The target is a polymerase nucleotidyl transferase domain-containing protein from the Terrabacteria group.

Target sequence: MEKRIRDELNILKDIIVDTVPVEQIFLFGSYINGTPHADSDLDIYVVIPENTDIREIDAMKLIHRAIRDKKTMPVDVIVSKRNKFNQRKSTPTIERQIAQEGLLLYG

Starting antibody Fv, numbered sequentially along each chain: VH: EVQLVQSGAEVKKPGSSVKVSCKASGYTFEYYTISWVRQAPGQGLEWMGVILIFLGTTNYAQKFQGRVTITADESTSTAYMELSSLRSEDTAVYYCARLQKSGAVTADYWGQGTLVTVSS VL: NFMLTQPHSVSESPGKTVTISCTRSSGSIDDGPVQWYQQRPGSAPTTVIYEYNKRPSGVPDRFSGSIDSSSNSASLTISGLKTEDEADYYCQSYDSSSRVLVFGGGTKLTVL

This is the structural model for those sequences.
């Protein structure tokens, strides 16, 4: 993976960790298991603690706002609390694919 | 086939440093994390720290903070653990272990171990 | 951080079943997946169970893992015990708050 993309991911990881409580961050999608092209998004999955006082959707909005002026390429962010992630990774879901094949950025 | 091959045994004096290498093969080195675990004679496994190679970030057990440095060289697919200010209690077998991608909490392959003996 | 407590030793006869416990001292056993490692004398550890109850490829199905949330513990069960199963066994979990791996003290399995 290009150094430019790694540097971008490191910056995004730092911003996310500073924005919401975070247990884990994964990179998934075409950059990990596929054929990325110039228009490919960085697909990021954030696991937050179950006892976090904000909703998943609100955490996602806070993260998008925090990274907006720092990102240099398209970024999609999914946020789940720990129990939802753990439940979904045991069935045929994107969470299982992420747990098996995703690239850990934080945790 | 995934393999982790560590450097050979070392004999060190108190106060010195040791740097153990762990050469990986059979997989994409920078996409995994490497953890270091030691085992004193007759004792259990003790976690020392981890490197997330892709981003170059590390996390160390509090006991070793300030004495341990974990690094990696992607061009040679080799991880390193350096432990400084050695004392006799640091006599142990030092293992590297690759952690699974799925959260970097499960070791799936272990190196053969490196005996470090600290004696005067 | 929490501690993982294992019995110091267990023993059983060939062909029988043995269970090794791993009890978490604080927080829930459900909060961090539990792995089990086998270590024969003079050898590196190998993984026999990960994520509570999953077996790596090549590990026989007579090795199984389970949890009991009410006792806050995980267990490794070895059925059809063979002399080659004589080894030290370590449980391991993860403390997400400090991002550290935690090992149990280890259990020596003797096959008599």
């Amino acid at each position: 993976m290009e150094k430019r993309i790694r540097d971008e991911l490191n910056i995004l990881k730092d911003i996310i960790v500073d924005t919401v409580p975070v247990e884990q961050i994964f990179l998934f999608g075409s950059y990990i298991n596929g054929t990325p092209h110039a228009d490919s998004d960085l697909d990021i999955y954030v696991v937050i603690p179950e006892n976090t006082d904000i909703r998943e959707i609100d955490a996602m909005k806070l993260i998008h706002r925090a990274i907006r002026d720092k990102k240099t390429m398209p970024v999609d962010v999914i946020v789940s609390k720990r129990n939802k992630f753990n439940q979904r990774k045991s069935t045929p879901t994107i969470e299982r694919q992420i747990a098996q094949e995703g690239l850990l950025l934080y945790g | 086939e995934v393999q982790l091959v560590q450097s050979g045994a070392e004999v060190k004096k108190p106060g010195s440093s040791v740097k153990v290498s762990c050469k990986a093969s059979g997989y994409t080195f920078e996409y995994y994390t490497i953890s270091w675990v030691r085992q004193a004679p007759g004792q259990g496994l003790e976690w020392m720290g981890v490197i997330l190679i892709f981003l170059g970030t590390t996390n160390y057990a509090q006991k070793f903070q300030g004495r341990v440095t974990i690094t990696a060289d992607e061009s040679t697919s080799t991880a390193y653990m350096e432990l400084s200010s050695l004392r006799s209690e640091d006599t142990a077998v030092y293992y590297c272990a690759r952690l699974q991608k799925s959260g970097a909490v499960t070791a799936d392959y272990w190196g053969q171990g490196t005996l470090v003996t600290v004696s005067s | 951080n929490f501690m993982l407590t294992q019995p110091h030793s267990v023993s059983e006869s060939p062909g029988k079943t043995v269970t090794i416990s791993c009890t978490r001292s604080s927080g829930s056993i459900d909060d961090g997946p539990v792995q089990w490692y086998q270590q024969r004398p003079g050898s590196a550890p190998t993984t026999v169970i990960y994520e509570y109850n999953k077996r790596p490829s090549g590990v026989p199905d007579r090795f199984s893992g389970s949890i009991d949330s009410s006792s806050n513990s995980a267990s490794l069960t070895i059925s059809g015990l063979k002399t080659e199963d004589e080894a030290d066994y370590y449980c391991q979990s993860y403390d997400s708050s400090s991002r550290v791996l935690v090992f149990g003290g280890g259990t020596k399995l003797t096959v008599l």

All structures and binding effects described here are computed predictions, not laboratory measurements.

The first step, heavy-chain p.Thr57Trp + p.Lys101Tyr, is favored by the calculation over the starting design and becomes the incumbent, the best design so far. In CDR-H2, Thr57 only grazes target Asn10 and Lys13, whereas tryptophan lies against target Tyr106 and Gly107. In CDR-H3, a loosely placed lysine gives way to a tyrosine that rests on target Glu101, Gly102 and Leu103 and hydrogen-bonds to the backbone there. The pose shifts, and light-chain Arg99 gains a hydrogen bond to the backbone of target Val22. Both rings plausibly add useful contact surface, but their contributions cannot be separated.

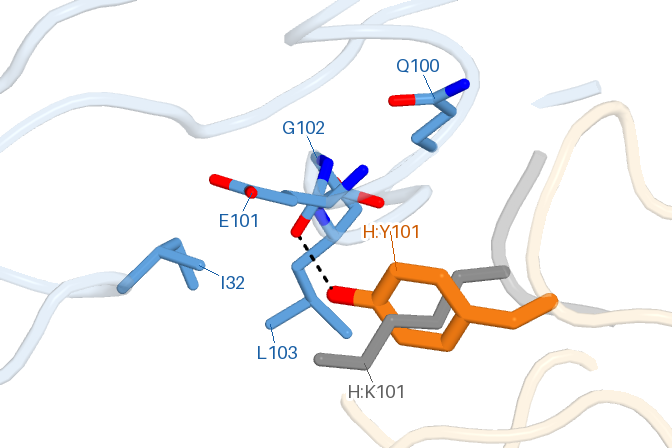
Heavy-chain p.Lys101Tyr is shown with the old side chain in gray, the new one in orange, and target Ile32 and Gln100 through Leu103 in blue. Throughout, dashed lines are the polar contacts of just the one model drawn; the description keeps to bonds found in a majority of the models.

Heavy-chain p.Ile53Val leaves predicted stability about the same and is not kept. This CDR-H2 isoleucine just brushes target Arg6, and valine, a carbon shorter, has no lasting target contact. That marginal touch appears dispensable.

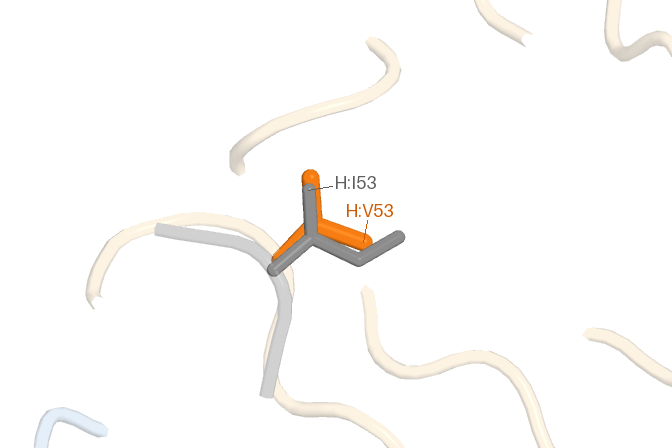
Heavy-chain p.Ile53Val is shown with no target residue near enough to draw.

Heavy-chain p.Phe54Lys + p.Trp57Asn is strongly disfavored by the calculation. In the incumbent, Phe54 sits among target Met1, Arg6, Leu9, Leu103 and Leu105, while Trp57 covers the target's C-terminus. The variant cannot be placed reliably, so its contacts are unknown. Exchanging both rings for polar side chains probably sacrifices hydrophobic packing.

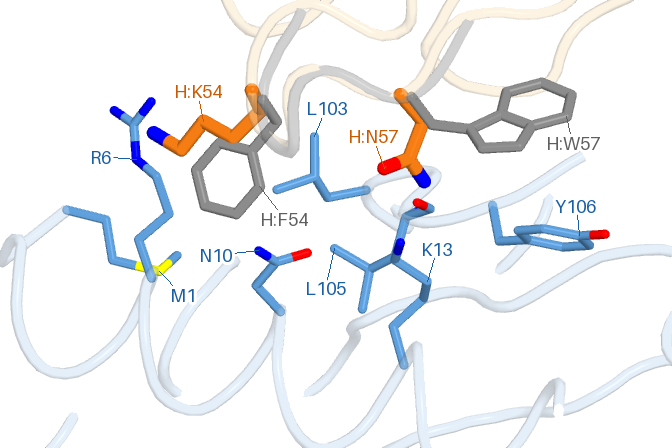
Heavy-chain p.Phe54Lys + p.Trp57Asn is overlaid on the earlier pose, near target Met1, Arg6, Leu103, Leu105 and Tyr106.

On its own, heavy-chain p.Phe54Arg is predicted to destabilize the complex severely. No dependable binding mode emerges even with heavy-chain Trp57 intact. The likely reason is that arginine brings a positive charge into a largely nonpolar patch, next to the like charge of target Arg6.

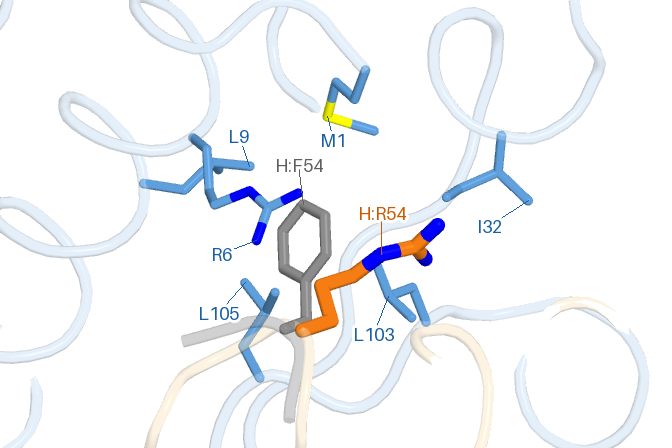
Heavy-chain p.Phe54Arg is superimposed on the earlier pose among target Met1, Arg6, Leu9, Ile32, Leu103 and Leu105.

Heavy-chain p.Ile53Glu is heavily disfavored by the calculation. Glutamate might be expected to pair with target Arg6, which the isoleucine skims, yet the variant has no trustworthy pose. The contacts do not explain this. One possibility is that a charge here disturbs the loop presenting heavy-chain Leu52 and Phe54.

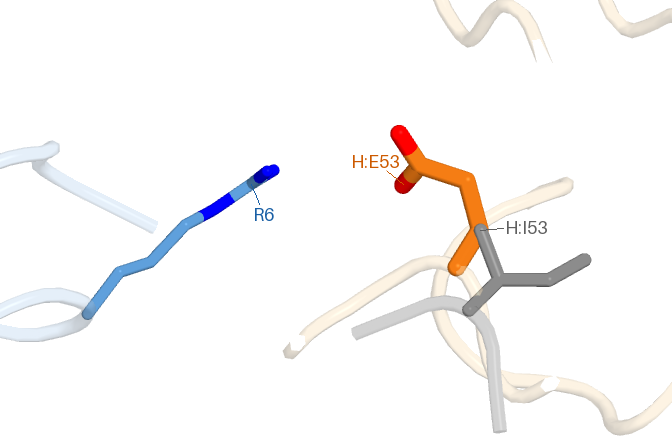
Heavy-chain p.Ile53Glu appears beside target Arg6.

Combining heavy-chain p.Leu52Asp + p.Trp57Leu + p.Gly103Ala is predicted to destabilize the complex greatly. The incumbent's Leu52 lies along target Leu104, Leu105 and Tyr106, its Trp57 meets target Tyr106 and Gly107, and its Gly103 scarcely reaches target Gln24 and Ala99. The variant's placement is uncertain. A carboxylate against that hydrophobic strand is a plausible cause, although no replacement is isolated.

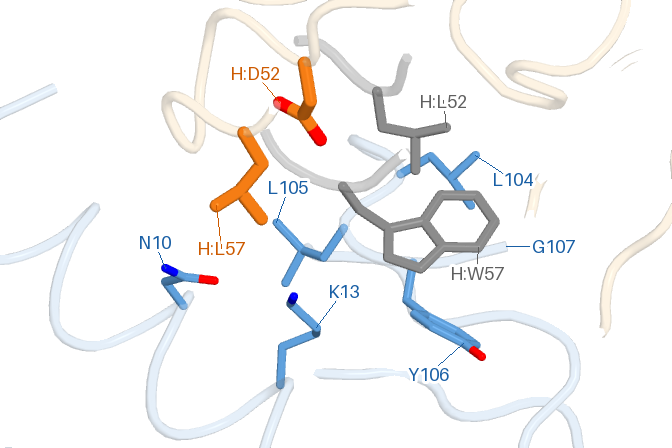
Heavy-chain p.Leu52Asp + p.Trp57Leu is drawn with target Asn10, Lys13 and Leu104 through Gly107.

Heavy-chain p.Phe54Leu + p.Tyr101Gly is disfavored by the calculation. Leucine keeps the backbone hydrogen bond to target Arg6 and still meets target Met1 and Leu103, but loses the ring's packing against Arg6, Leu9 and Leu105. Glycine gives up the tyrosine's packing and hydrogen bonds, leaving a faint touch on target Ala99. Either loss, or both, could account for the result.

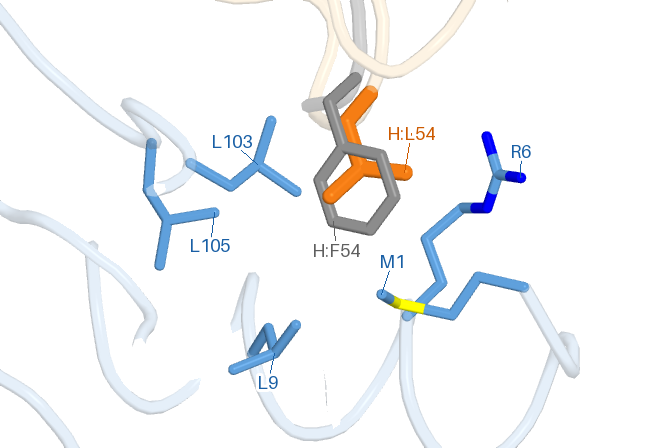
Heavy-chain p.Phe54Leu is shown among target Met1, Arg6, Leu9, Leu103 and Leu105.

With heavy-chain p.Phe54Tyr + p.Leu55Pro, the complex is predicted to be far less stable, and no reliable pose is found. The incumbent's Leu55 leans on target Asn10, Lys13 and Leu105, beside the patch that holds its Phe54. Tyrosine may push a hydroxyl into nonpolar surroundings, and proline may distort CDR-H2; this step cannot distinguish the two.

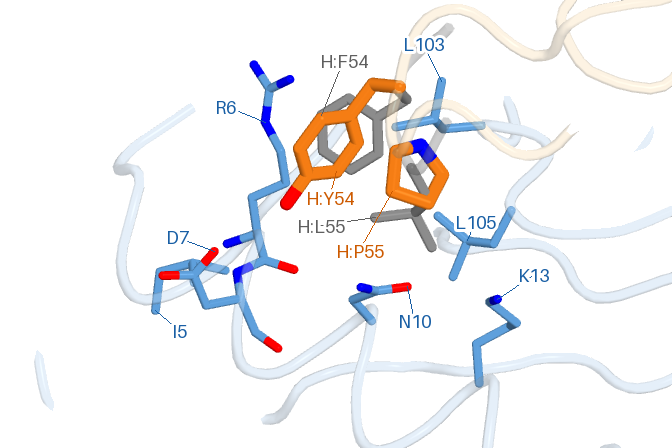
Heavy-chain p.Phe54Tyr + p.Leu55Pro is overlaid on the earlier pose, with target residues including Arg6, Asn10, Lys13, Leu103 and Leu105.

Light-chain p.Ser96Arg is roughly neutral in the calculation, so the incumbent stands. This CDR-L3 serine hardly reaches target Glu23, while arginine lies against target Arg82, bringing like charges together. Heavy-chain Tyr101 also loses its packing against target Leu103. The added contact may be offset by these costs.

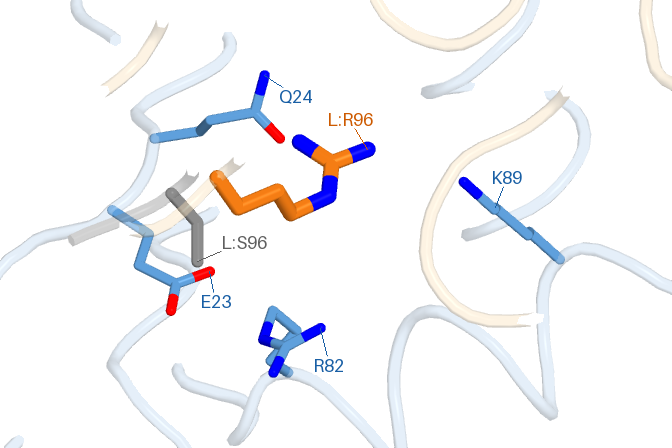
Light-chain p.Ser96Arg appears with target Glu23, Gln24, Arg82 and Lys89.

Heavy-chain p.Phe54Leu + p.Leu99Ile + p.Tyr101Lys is predicted to destabilize the complex. Leu54 again falls short of target Leu9 and Leu105, Lys101 only skims target Ala99 and Gly102, and neither residue at position 99 engages the target steadily. Elsewhere in the heavy chain, Leu52 loses target Tyr106 and Leu55 loses target Lys13. Heavy-chain Ser102 gains a backbone hydrogen bond with target Ala99, and heavy-chain Ala104 settles against target Leu104, but these apparently do not make up for the missing rings.

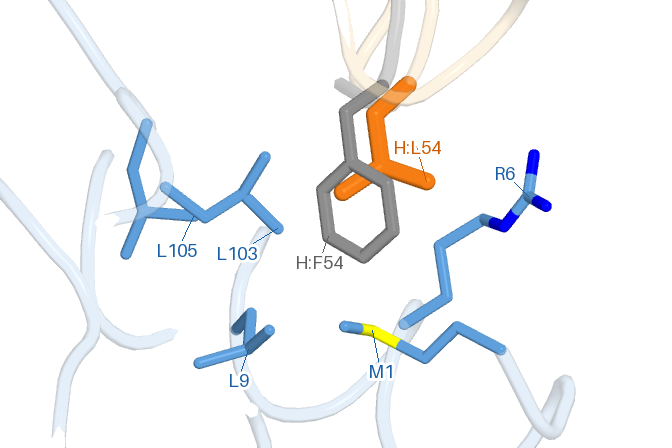
Heavy-chain p.Phe54Leu is drawn with target Met1, Arg6, Leu9, Leu103 and Leu105.

Heavy-chain p.Ile53Trp + p.Trp57Val + p.Ala104Ile is sharply disfavored by the calculation. It enlarges side chains that only brush target Arg6 and Leu104, and shrinks the one covering target Tyr106 and Gly107. Crowding and lost packing are both possible, but without a credible pose the cause stays open.

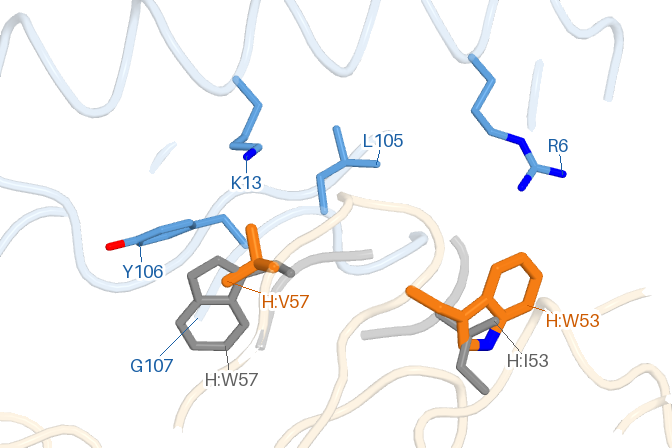
Heavy-chain p.Ile53Trp + p.Trp57Val is superimposed on the earlier pose near target Arg6, Lys13 and Leu105 through Gly107.

Heavy-chain p.Trp57Phe makes little difference to predicted stability, and tryptophan stays. Phenylalanine covers the same target residues, Tyr106 and Gly107, suggesting that a smaller aromatic ring suffices. Meanwhile, light-chain Ser96 gains a hydrogen bond to target Arg82, and heavy-chain Leu52 loses its packing against target Leu105.

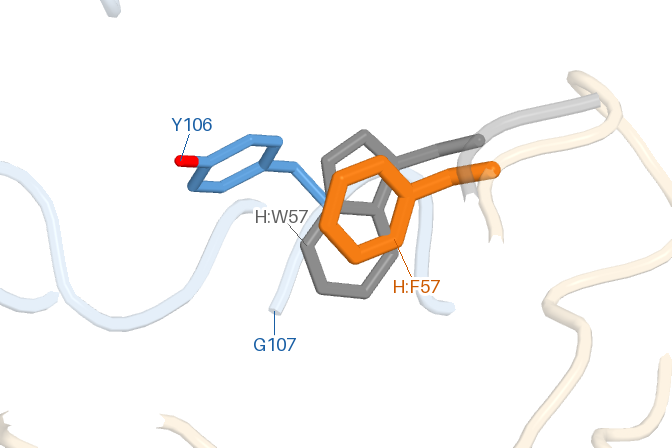
Heavy-chain p.Trp57Phe is shown beside target Tyr106 and Gly107.

Heavy-chain p.Gly103Thr is predicted to stabilize the complex and is carried into the incumbent. Where glycine merely approaches target Gln24 and Ala99, threonine makes a backbone hydrogen bond to the former and rests against the latter. Neighboring heavy-chain Ser102 gains a hydrogen bond to the backbone of target Gly102. Besides adding surface, the branched side chain may steady CDR-H3 in a shape suited to these bonds.

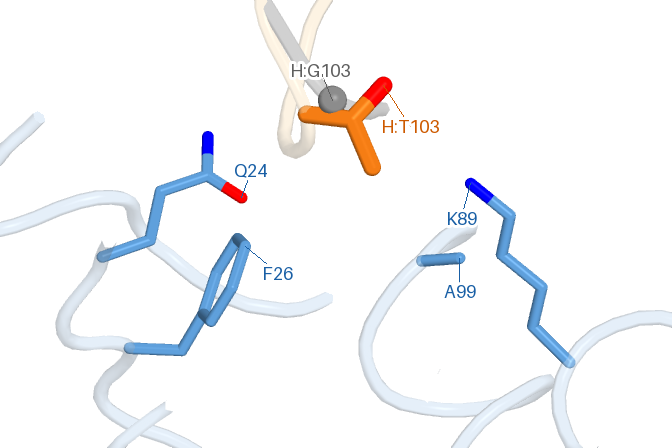
Heavy-chain p.Gly103Thr appears with target Gln24, Phe26, Lys89 and Ala99.

Heavy-chain p.Tyr101Arg is disfavored by the calculation relative to this incumbent. The tyrosine now spans target Gln100 through Leu103 and hydrogen-bonds to the backbone of target Glu101 and Gly102. Arginine preserves those bonds but packs only against Glu101. In addition, heavy-chain Ser102 loses its hydrogen bonds to the backbone of target Ile98 and Gly102, and heavy-chain Thr103 loses its packing against target Ala99. The ring therefore seems to matter both for its own packing and for positioning its neighbors.

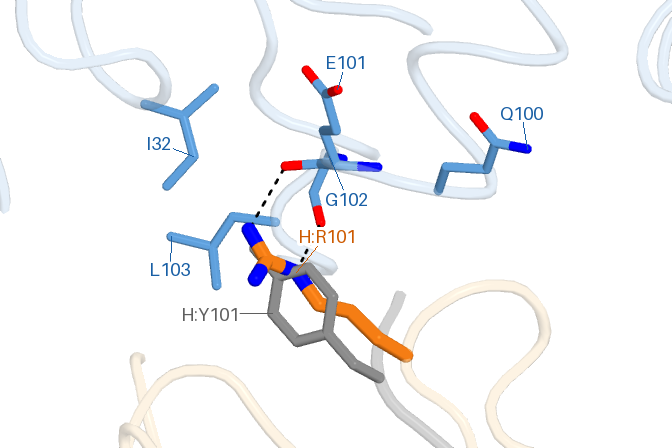
Heavy-chain p.Tyr101Arg is drawn with target Ile32 and Gln100 through Leu103.

Light-chain p.Asp31Asn + p.Tyr94Val + p.Ser96Ala is favored by the calculation and becomes the incumbent. Asp31 in CDR-L1, salt-bridged to target Arg82 in the starting design, by now only grazes target Asn83 and Asn86; asparagine lightly touches Arg82. In CDR-L3, Val94 forfeits the tyrosine's hydrogen bond to the backbone of target Gly107, and Ala96 trades the serine's current bond to target Glu23 for packing against Arg82. Light-chain Arg99 comes to rest on target Gln24 and releases the backbone of target Val22. Better packing may outweigh the lost hydrogen bonds, but the contacts do not clearly explain the gain or single out a replacement.

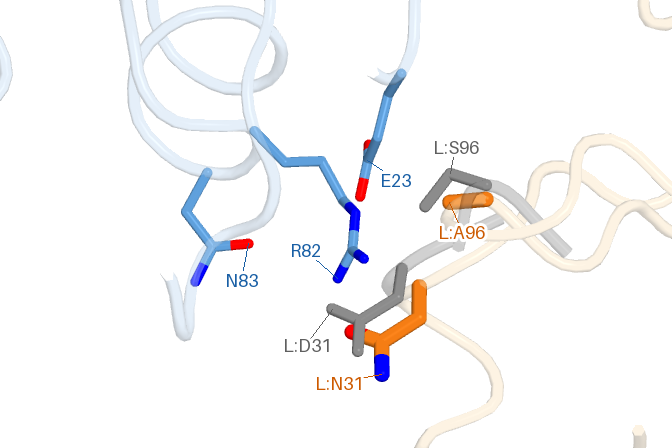
Light-chain p.Asp31Asn + p.Ser96Ala is shown with target Glu23, Arg82 and Asn83.

The best design overall carries heavy-chain p.Thr57Trp + p.Lys101Tyr + p.Gly103Thr and light-chain p.Asp31Asn + p.Tyr94Val + p.Ser96Ala. The calculation strongly favors it over the start and models its interface with confidence.

Final sequence: VH: EVQLVQSGAEVKKPGSSVKVSCKASGYTFEYYTISWVRQAPGQGLEWMGVILIFLGWTNYAQKFQGRVTITADESTSTAYMELSSLRSEDTAVYYCARLQYSTAVTADYWGQGTLVTVSS VL: NFMLTQPHSVSESPGKTVTISCTRSSGSIDNGPVQWYQQRPGSAPTTVIYEYNKRPSGVPDRFSGSIDSSSNSASLTISGLKTEDEADYYCQSVDASSRVLVFGGGTKLTVL

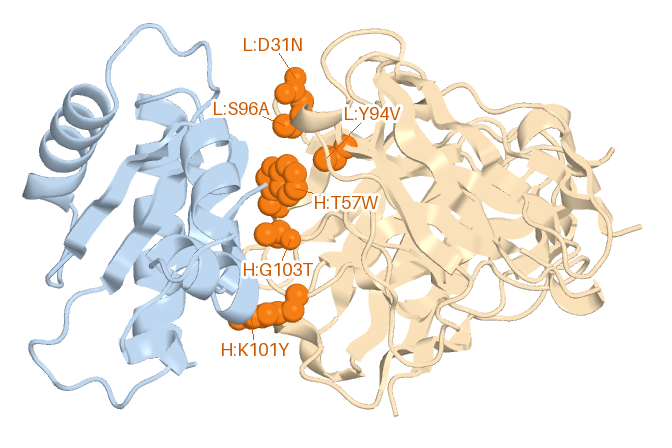
The whole final complex is shown with the target in pale blue, the binder in pale orange and the side chains that differ from the start as orange spheres.

Against this target, the predictions favor a hydrophobic CDR-H2 covering the N-terminal helix and C-terminal strand. Heavy-chain Phe54 is central, flanked by Leu52 and Leu55, with tryptophan or phenylalanine at position 57 and isoleucine or valine at 53. In CDR-H3 they favor Tyr101, which combines ring packing with hydrogen bonds to the target backbone, followed by the small polar Ser102 and Thr103. Heavy-chain Tyr31 against target Leu103, the salt bridge from heavy-chain Glu74 to target Arg6, and light-chain Arg99 also belong to the modelled interface, though none is varied. Light-chain Asn31, Val94 and Ala96 are favored as a set.

The predictions argue against arginine at heavy-chain positions 54 and 101 and glutamate at 53. On the weaker evidence of combined replacements, they also discourage other charges or proline within heavy-chain positions 52 to 55, and giving up the aromatic rings at 54, 57 or 101.